Minibinder variants against an Enterococcus MGA-family protein

The target is the M protein trans-acting positive regulator (MGA) HTH domain-containing protein from Enterococcus.

Target sequence: MKGGEKRFLLFKNLKKMTKEPSILEKSSERQIKLALILGMSDSDCDTLAQQLNITKKTLLSDVVFFNHTYSPIAINIDQYQITSLNIPSDQNLEDLIKQILNHSTNIQILKHIFIE

Starting binder sequence: MSLLDIFKMSSEELLKSMGLTEEKKKRILKALDEIEKENPELKDNVEMLKDLVREPEKASYSIILMLRTAQIMVNN

All structures and binding effects here are model predictions, and experiments might show something different.

Candidate 1 carries p.Ala31Glu and p.Leu49Lys, and by the model's reckoning it binds about as well as the template (the best design so far, here the starting sequence). In binder helix 3, Ala31 rests on target Ile113, whereas Glu31 only grazes target Glu116. In helix 4, Lys49 trades the leucine's contacts with target Ile109 and Leu110 for Ile113. New packing elsewhere, including binder Met73 against target Asn102, may offset the losses. Neither mutation is kept.

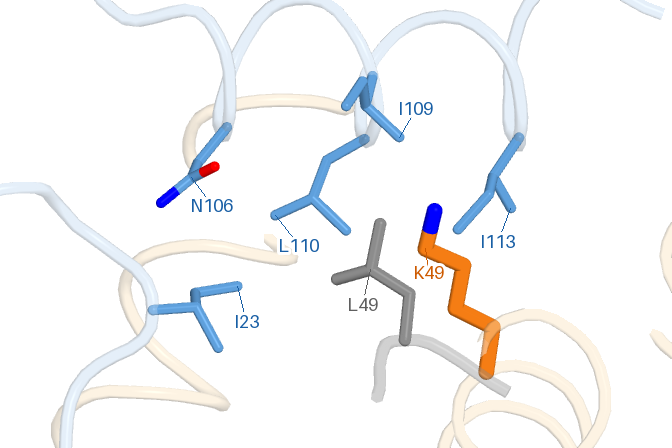
The p.Leu49Lys site with target Ile109, Leu110 and Ile113, showing the old side chain in gray, the new in orange and target residues in blue. In every panel, a dashed line is a polar contact in that particular model; a bond that most other predictions lack is treated as absent in the text.

Candidate 2 is p.Met73His, and predicted affinity decreases relative to the template. Met73, in binder helix 5, lies among target Lys98, Leu101, Ile107 and Lys111. The histidine cannot be placed reliably, so its contacts are unknown. A short, polar ring may be a poor substitute for flexible methionine among these aliphatic chains. Met73 stays.

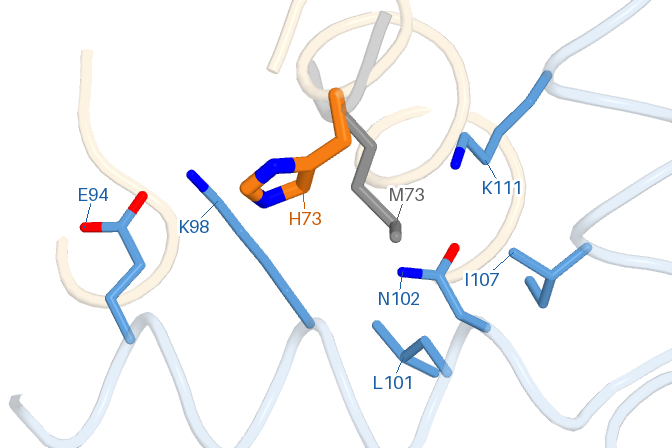
The p.Met73His variant laid onto the template's pose, with target Lys98, Leu101, Ile107 and Lys111.

In candidate 3, modelled binding after p.Lys8Met is about the same. Lys8, in binder helix 1, lies against target Lys6 and Leu10, and methionine keeps both while reaching Leu9. Removing a positive charge beside a target lysine is apparently not enough to help, and the template is unchanged.

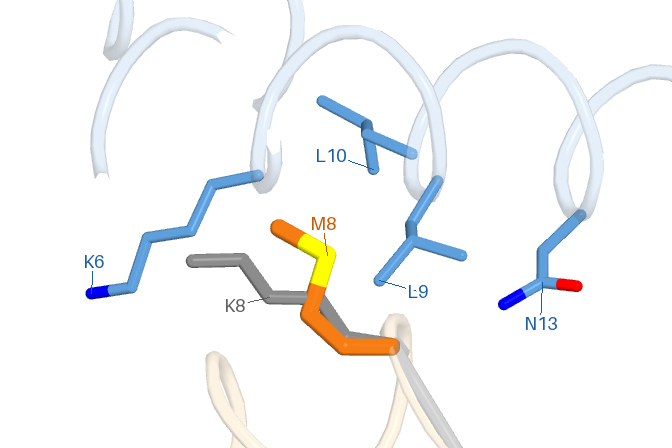
The p.Lys8Met site with target Lys6, Leu9 and Leu10.

Candidate 4, p.Ser2Lys, is predicted to roughly preserve the template's affinity. This position in the binder's N-terminal loop only brushes target Glu94 with either side chain. The lysine forms no salt bridge despite the opposite charge nearby, and it is not adopted.

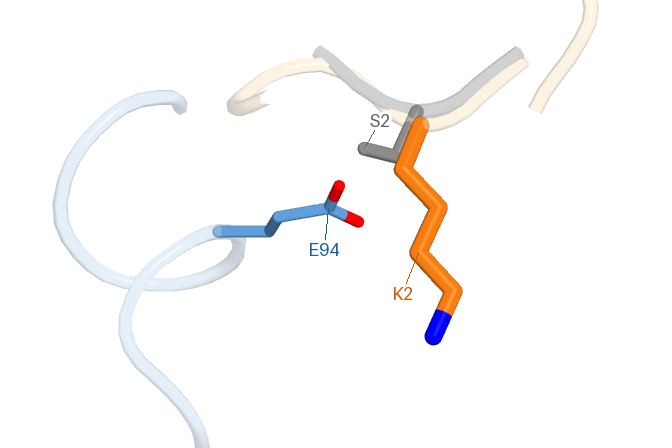
The p.Ser2Lys site with target Glu94.

Candidate 5 combines p.Lys8His and p.Met48Ile, and the model rates it about as good a binder as the template. Binder His8 keeps the contacts with target Lys6 and Leu10 and adds a hydrogen bond to the Lys6 backbone. In binder helix 4, Met48 touches target Ile23, while the shorter isoleucine finds no lasting partner. The effects may cancel, or both may be small. Neither mutation goes forward.

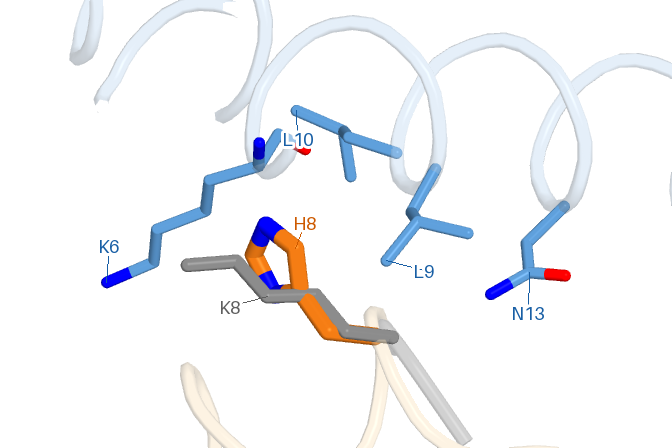
The p.Lys8His site with target Lys6, Leu9 and Leu10.

Candidate 6 is p.Val74Ile, and computed affinity falls below the template's. Val74, near the end of binder helix 5, fits against target Lys111, Phe114 and Ile115. The isoleucine's placement is uncertain, so crowding by its extra carbon is only a possible explanation. Valine stays.

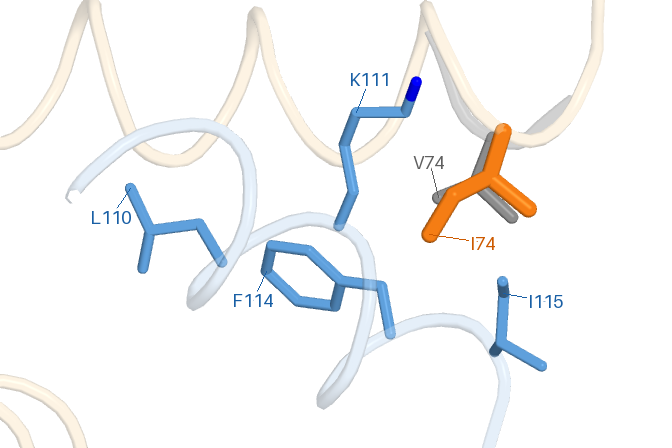
The p.Val74Ile site with target Lys111, Phe114 and Ile115.

In candidate 7, predicted binding after p.Lys8Tyr is stronger. Binder Tyr8 covers target Leu9 as well as the lysine's partners, Lys6 and Leu10. Methionine reaches the same residues without benefit, and histidine's smaller ring brings no gain in its pairing, so the broad, rigid face of tyrosine probably matters. Nearby, binder Leu3 gains target Leu101, although helix 4 loses some contacts. This candidate becomes the template.

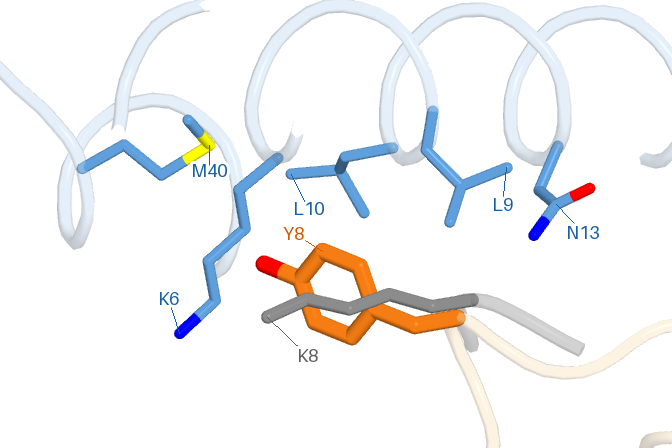
The p.Lys8Tyr site with target Lys6, Leu9, Leu10 and Met40.

Candidate 8, with p.Phe7Leu and p.Tyr8Met, is predicted to reduce affinity compared with the new template. Phe7, in binder helix 1, reaches target Met17, Ile32 and Leu36. Leucine keeps the backbone hydrogen bond to target Asn13 but leaves that hydrophobic group for Leu10. Binder Met8 holds target Lys6 and Leu9 and loses Leu10. Removing either ring could account for the decline, and both are retained.

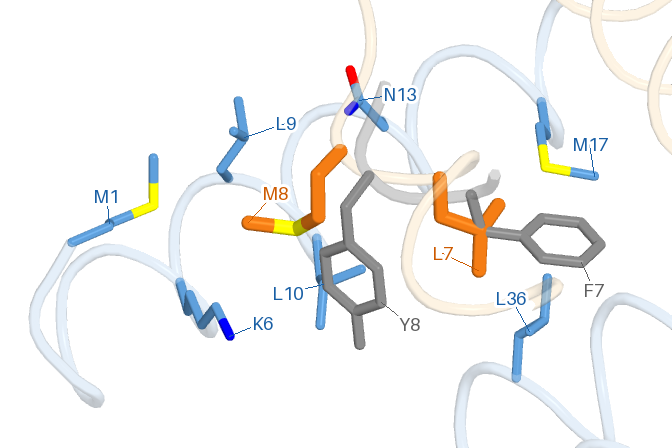
The p.Phe7Leu and p.Tyr8Met sites with target Lys6, Leu9, Leu10, Met17 and Leu36.

Candidate 9 carries p.Tyr8Lys and p.Tyr61Phe, and by the model's reckoning it is a far weaker binder than the template. Returning to Lys8 gives up target Leu9 and reverses the earlier gain. In binder helix 5, Phe61 keeps the tyrosine's packing against target Asn13 and Lys16 and its backbone hydrogen bond to Glu20, so the contacts do not fully explain the size of the drop. The missing hydroxyl may contribute, since binder Tyr61 hydrogen-bonds to target Asn13 in the starting design, though not in this template. Both tyrosines stay.

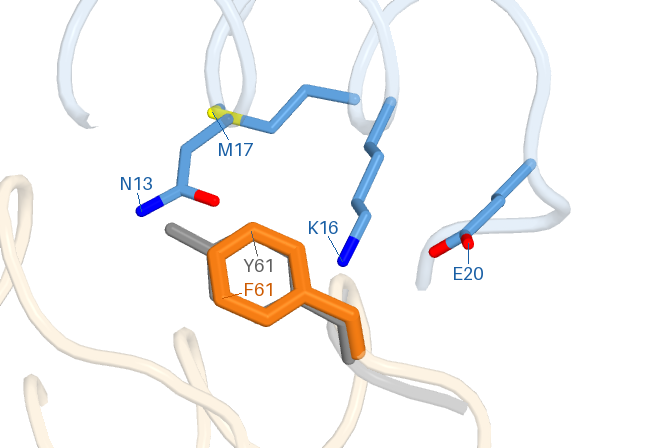
The p.Tyr61Phe site with target Asn13, Lys16, Met17 and Glu20.

Candidate 10 is p.Ile28Tyr, and predicted affinity increases over the template's. Both side chains, in binder helix 3, meet target Ile113 and Phe114, but an aromatic ring may cover that hydrophobic surface more fully. Among other shifts, binder Phe7 regains target Ile97 and binder Asn45 recovers its hydrogen bond to target Asn106, while binder Leu3 loses target Leu101. Tyr28 joins Tyr8 in the template.

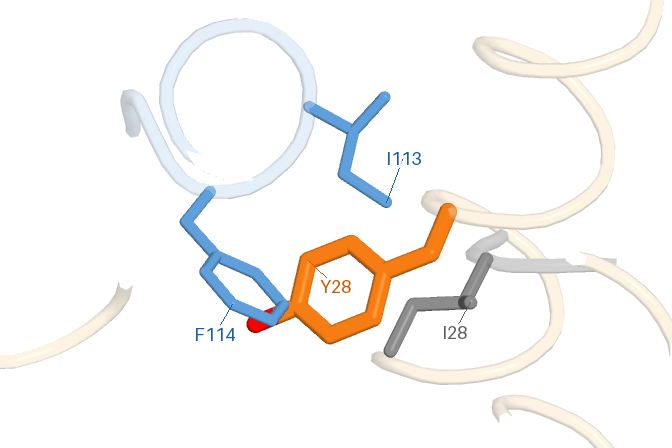
The p.Ile28Tyr site with target Ile113 and Phe114.

In candidate 11, modelled binding after p.Ala31Lys and p.Ile63Ala is stronger. Binder Lys31 keeps the alanine's contact with target Ile113 and hydrogen-bonds to the backbone of Ile113 and Ile115. Its amine can donate to carbonyls at the end of the target helix, which the glutamate of candidate 1 cannot. In binder helix 5, Ala63 largely withdraws from the isoleucine's partners, target Pro21, Ser22 and Ile23, while binder Leu49 and Leu52 pick up Ile23. Either the new bonds or the repacking could supply the gain, and both mutations enter the template.

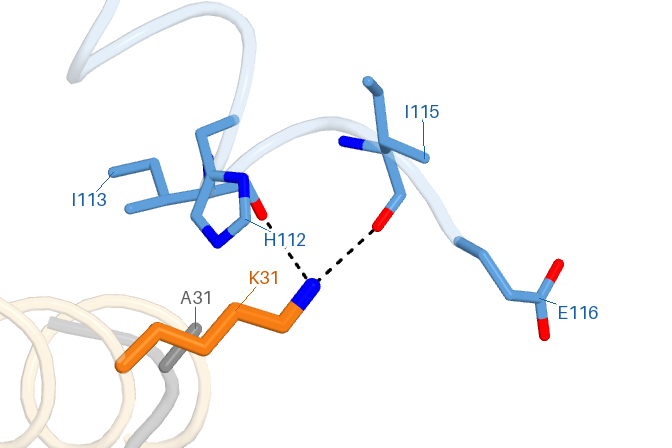
The p.Ala31Lys site with target His112, Ile113, Ile115 and Glu116.

Candidate 12, with p.Tyr8Ser and p.Ala70Gly, is expected to lower affinity relative to the template. Binder Ser8 scarcely reaches target Lys6, Leu9 and Leu10, which the tyrosine covers. In binder helix 5, Gly70 lacks the methyl group that sits against target Leu110 and Phe114, and glycine also tends to destabilize helices. A new salt bridge from binder Asp5 to target Lys6 apparently cannot make up for the lost packing. Neither mutation is kept.

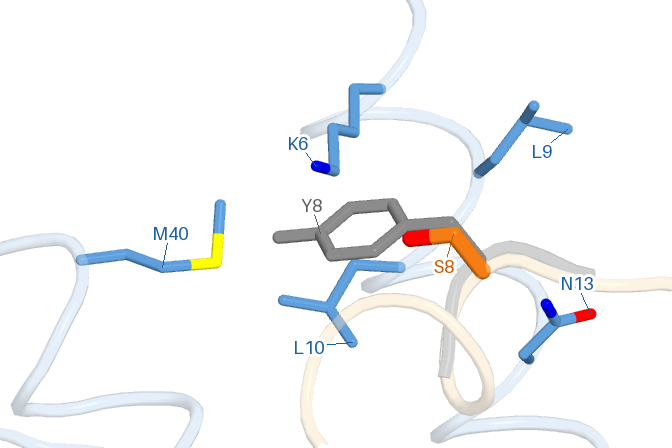
The p.Tyr8Ser site with target Lys6, Leu9, Leu10 and Asn13.

Candidate 13 pairs p.Ser60Tyr with p.Met73Trp, and the model puts its binding about level with the template's. In the binder loop before helix 5, Tyr60 stays against target Glu20 and Pro21 but loses the serine's hydrogen bond to the Pro21 backbone. Binder Trp73 retains target Lys98, Leu101 and Lys111 and adds Asn102 and Ile107, while binder Leu3 loses its backbone hydrogen bond to target Glu94. A large ring thus seems to fit, with no net benefit in this pairing. The template stands.

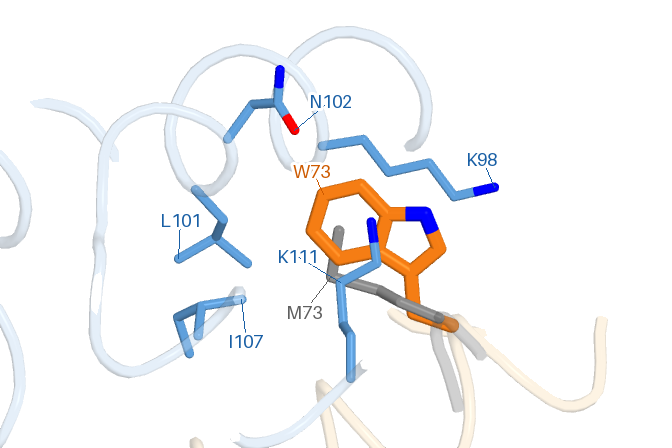
The p.Met73Trp site with target Lys98, Leu101, Asn102, Ile107 and Lys111.

Candidate 14 is p.Tyr61Ser, and computed affinity decreases sharply from the template's. Binder Tyr61 here hydrogen-bonds to target Asn13 and lies across Asn13, Lys16 and Met17. Serine keeps only the backbone hydrogen bond to target Glu20. With no other mutation present and no contact lost elsewhere, the result points to the tyrosine side chain as a major anchor, and it stays.

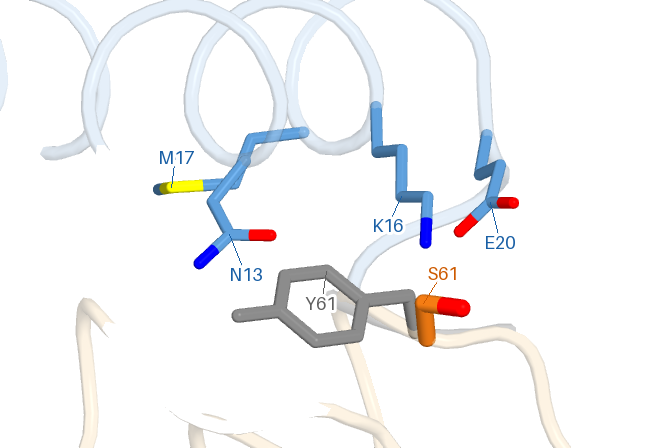
The p.Tyr61Ser site with target Asn13, Lys16, Met17 and Glu20.

In candidate 15, predicted binding after p.Leu3Ile and p.Phe7Leu is weaker. In binder helix 1, Ile3 keeps target Glu94 and Lys98 but loses Ile97. Binder Leu7 holds target Leu36 and gains Leu10, yet no longer reaches Ile32 or Ile97. As in candidate 8, leucine seems to fill the phenylalanine's site poorly, although it is never tested alone. The template is unchanged.

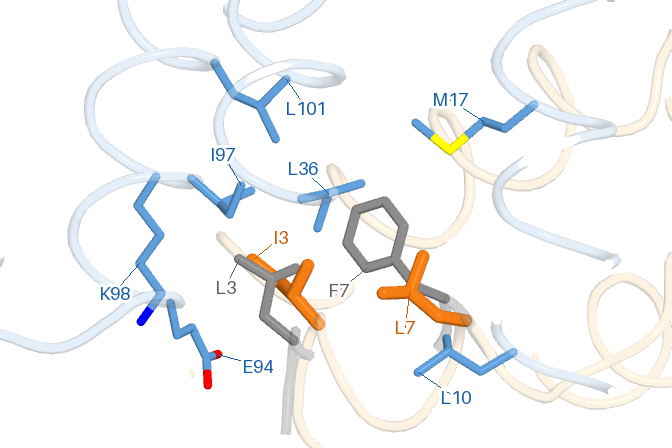
The p.Leu3Ile and p.Phe7Leu sites with target Leu10, Leu36, Glu94 and Ile97.

Candidate 16, with p.Leu4Phe and p.Asn45Leu, is predicted to reduce affinity compared with the template. In binder helix 1, Phe4 keeps target Leu93 and exchanges Glu94 for Leu36. In helix 4, Leu45 replaces a hydrogen bond to target Asn106 with packing against Ile23. Binder Phe7 also loses target Ile97, and binder Lys31 loses its bond to the target Ile113 backbone. The added hydrophobic contacts may be worth less than those displaced. Neither mutation goes forward.

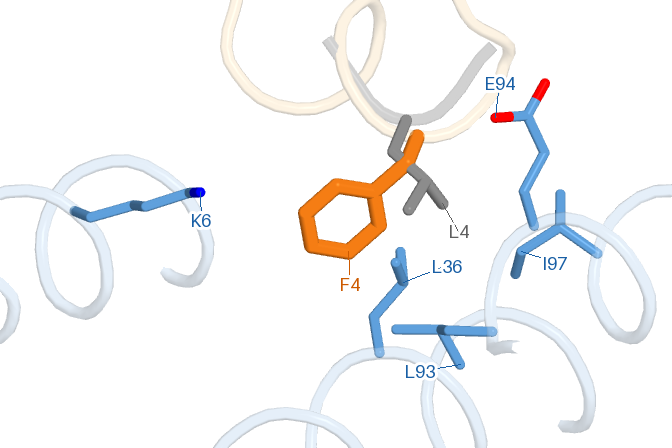
The p.Leu4Phe site with target Leu36, Leu93, Glu94 and Ile97.

Candidate 17 carries p.Ser60Ile and p.Met73Tyr, and by the model's reckoning it binds far more weakly than the template. Binder Ile60 still meets target Glu20 and Pro21 but lacks the serine's hydrogen bond. Binder Tyr73 keeps the methionine's partners and adds a hydrogen bond to target Asn102. Much of this resembles candidate 13, including the lost bond from binder Leu3 to target Glu94. Here binder Ser62 also loses its bond to target Ser22, but the contacts do not clearly explain so large a difference. Both mutations are set aside.

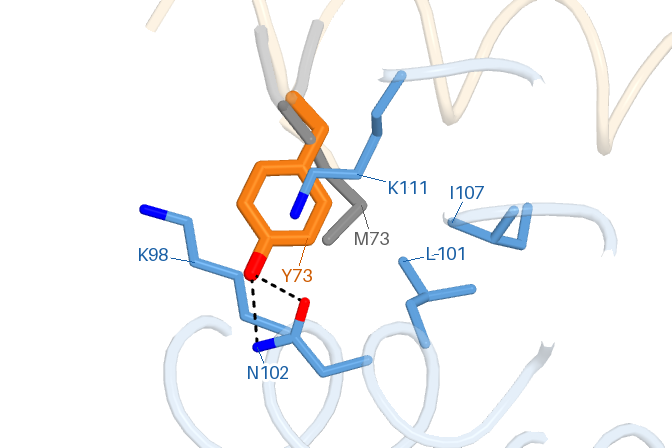
The p.Met73Tyr site with target Lys98, Leu101, Asn102 and Lys111.

The best design overall is candidate 11, which differs from the start by p.Lys8Tyr, p.Ile28Tyr, p.Ala31Lys and p.Ile63Ala. It is predicted to bind far better than the starting design, and its interface is modelled with confidence.

Final binder sequence: MSLLDIFYMSSEELLKSMGLTEEKKKRYLKKLDEIEKENPELKDNVEMLKDLVREPEKASYSAILMLRTAQIMVNN

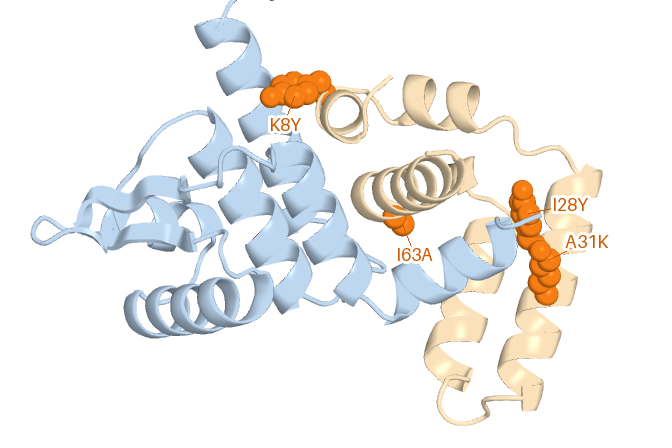
The whole final complex, with the target in pale blue, the binder in pale orange and side chains that differ from the start as orange spheres.

Against this target, the predictions favor aromatic side chains at several distinct sites. Binder Tyr61 is the clearest anchor, covering target Asn13, Lys16 and Met17 and hydrogen-bonding to Asn13. Binder Tyr8 suits target Lys6, Leu9 and Leu10, and binder Tyr28 suits target Ile113 and Phe114. Paired mutations give less direct support to binder Phe7 and Leu3 around target Ile32, Leu36 and Ile97. They also favor binder Lys31, a long hydrogen-bond donor for the backbone of target Ile113 and Ile115, together with a small residue at binder position 63.

Along binder helix 5, the predictions favor keeping the nonpolar Ala70, Met73 and Val74 against the target surface running from Lys98 to Ile115. They disfavor serine at binder position 61, histidine at 73 and isoleucine at 74. More tentatively, they argue against shrinking binder positions 7, 8 and 70, or replacing the hydrogen-bonding Asn45 and Ser60 with aliphatic residues. An added contact alone does not reliably improve predicted binding, so each mutation is best judged together with what it displaces elsewhere in the interface.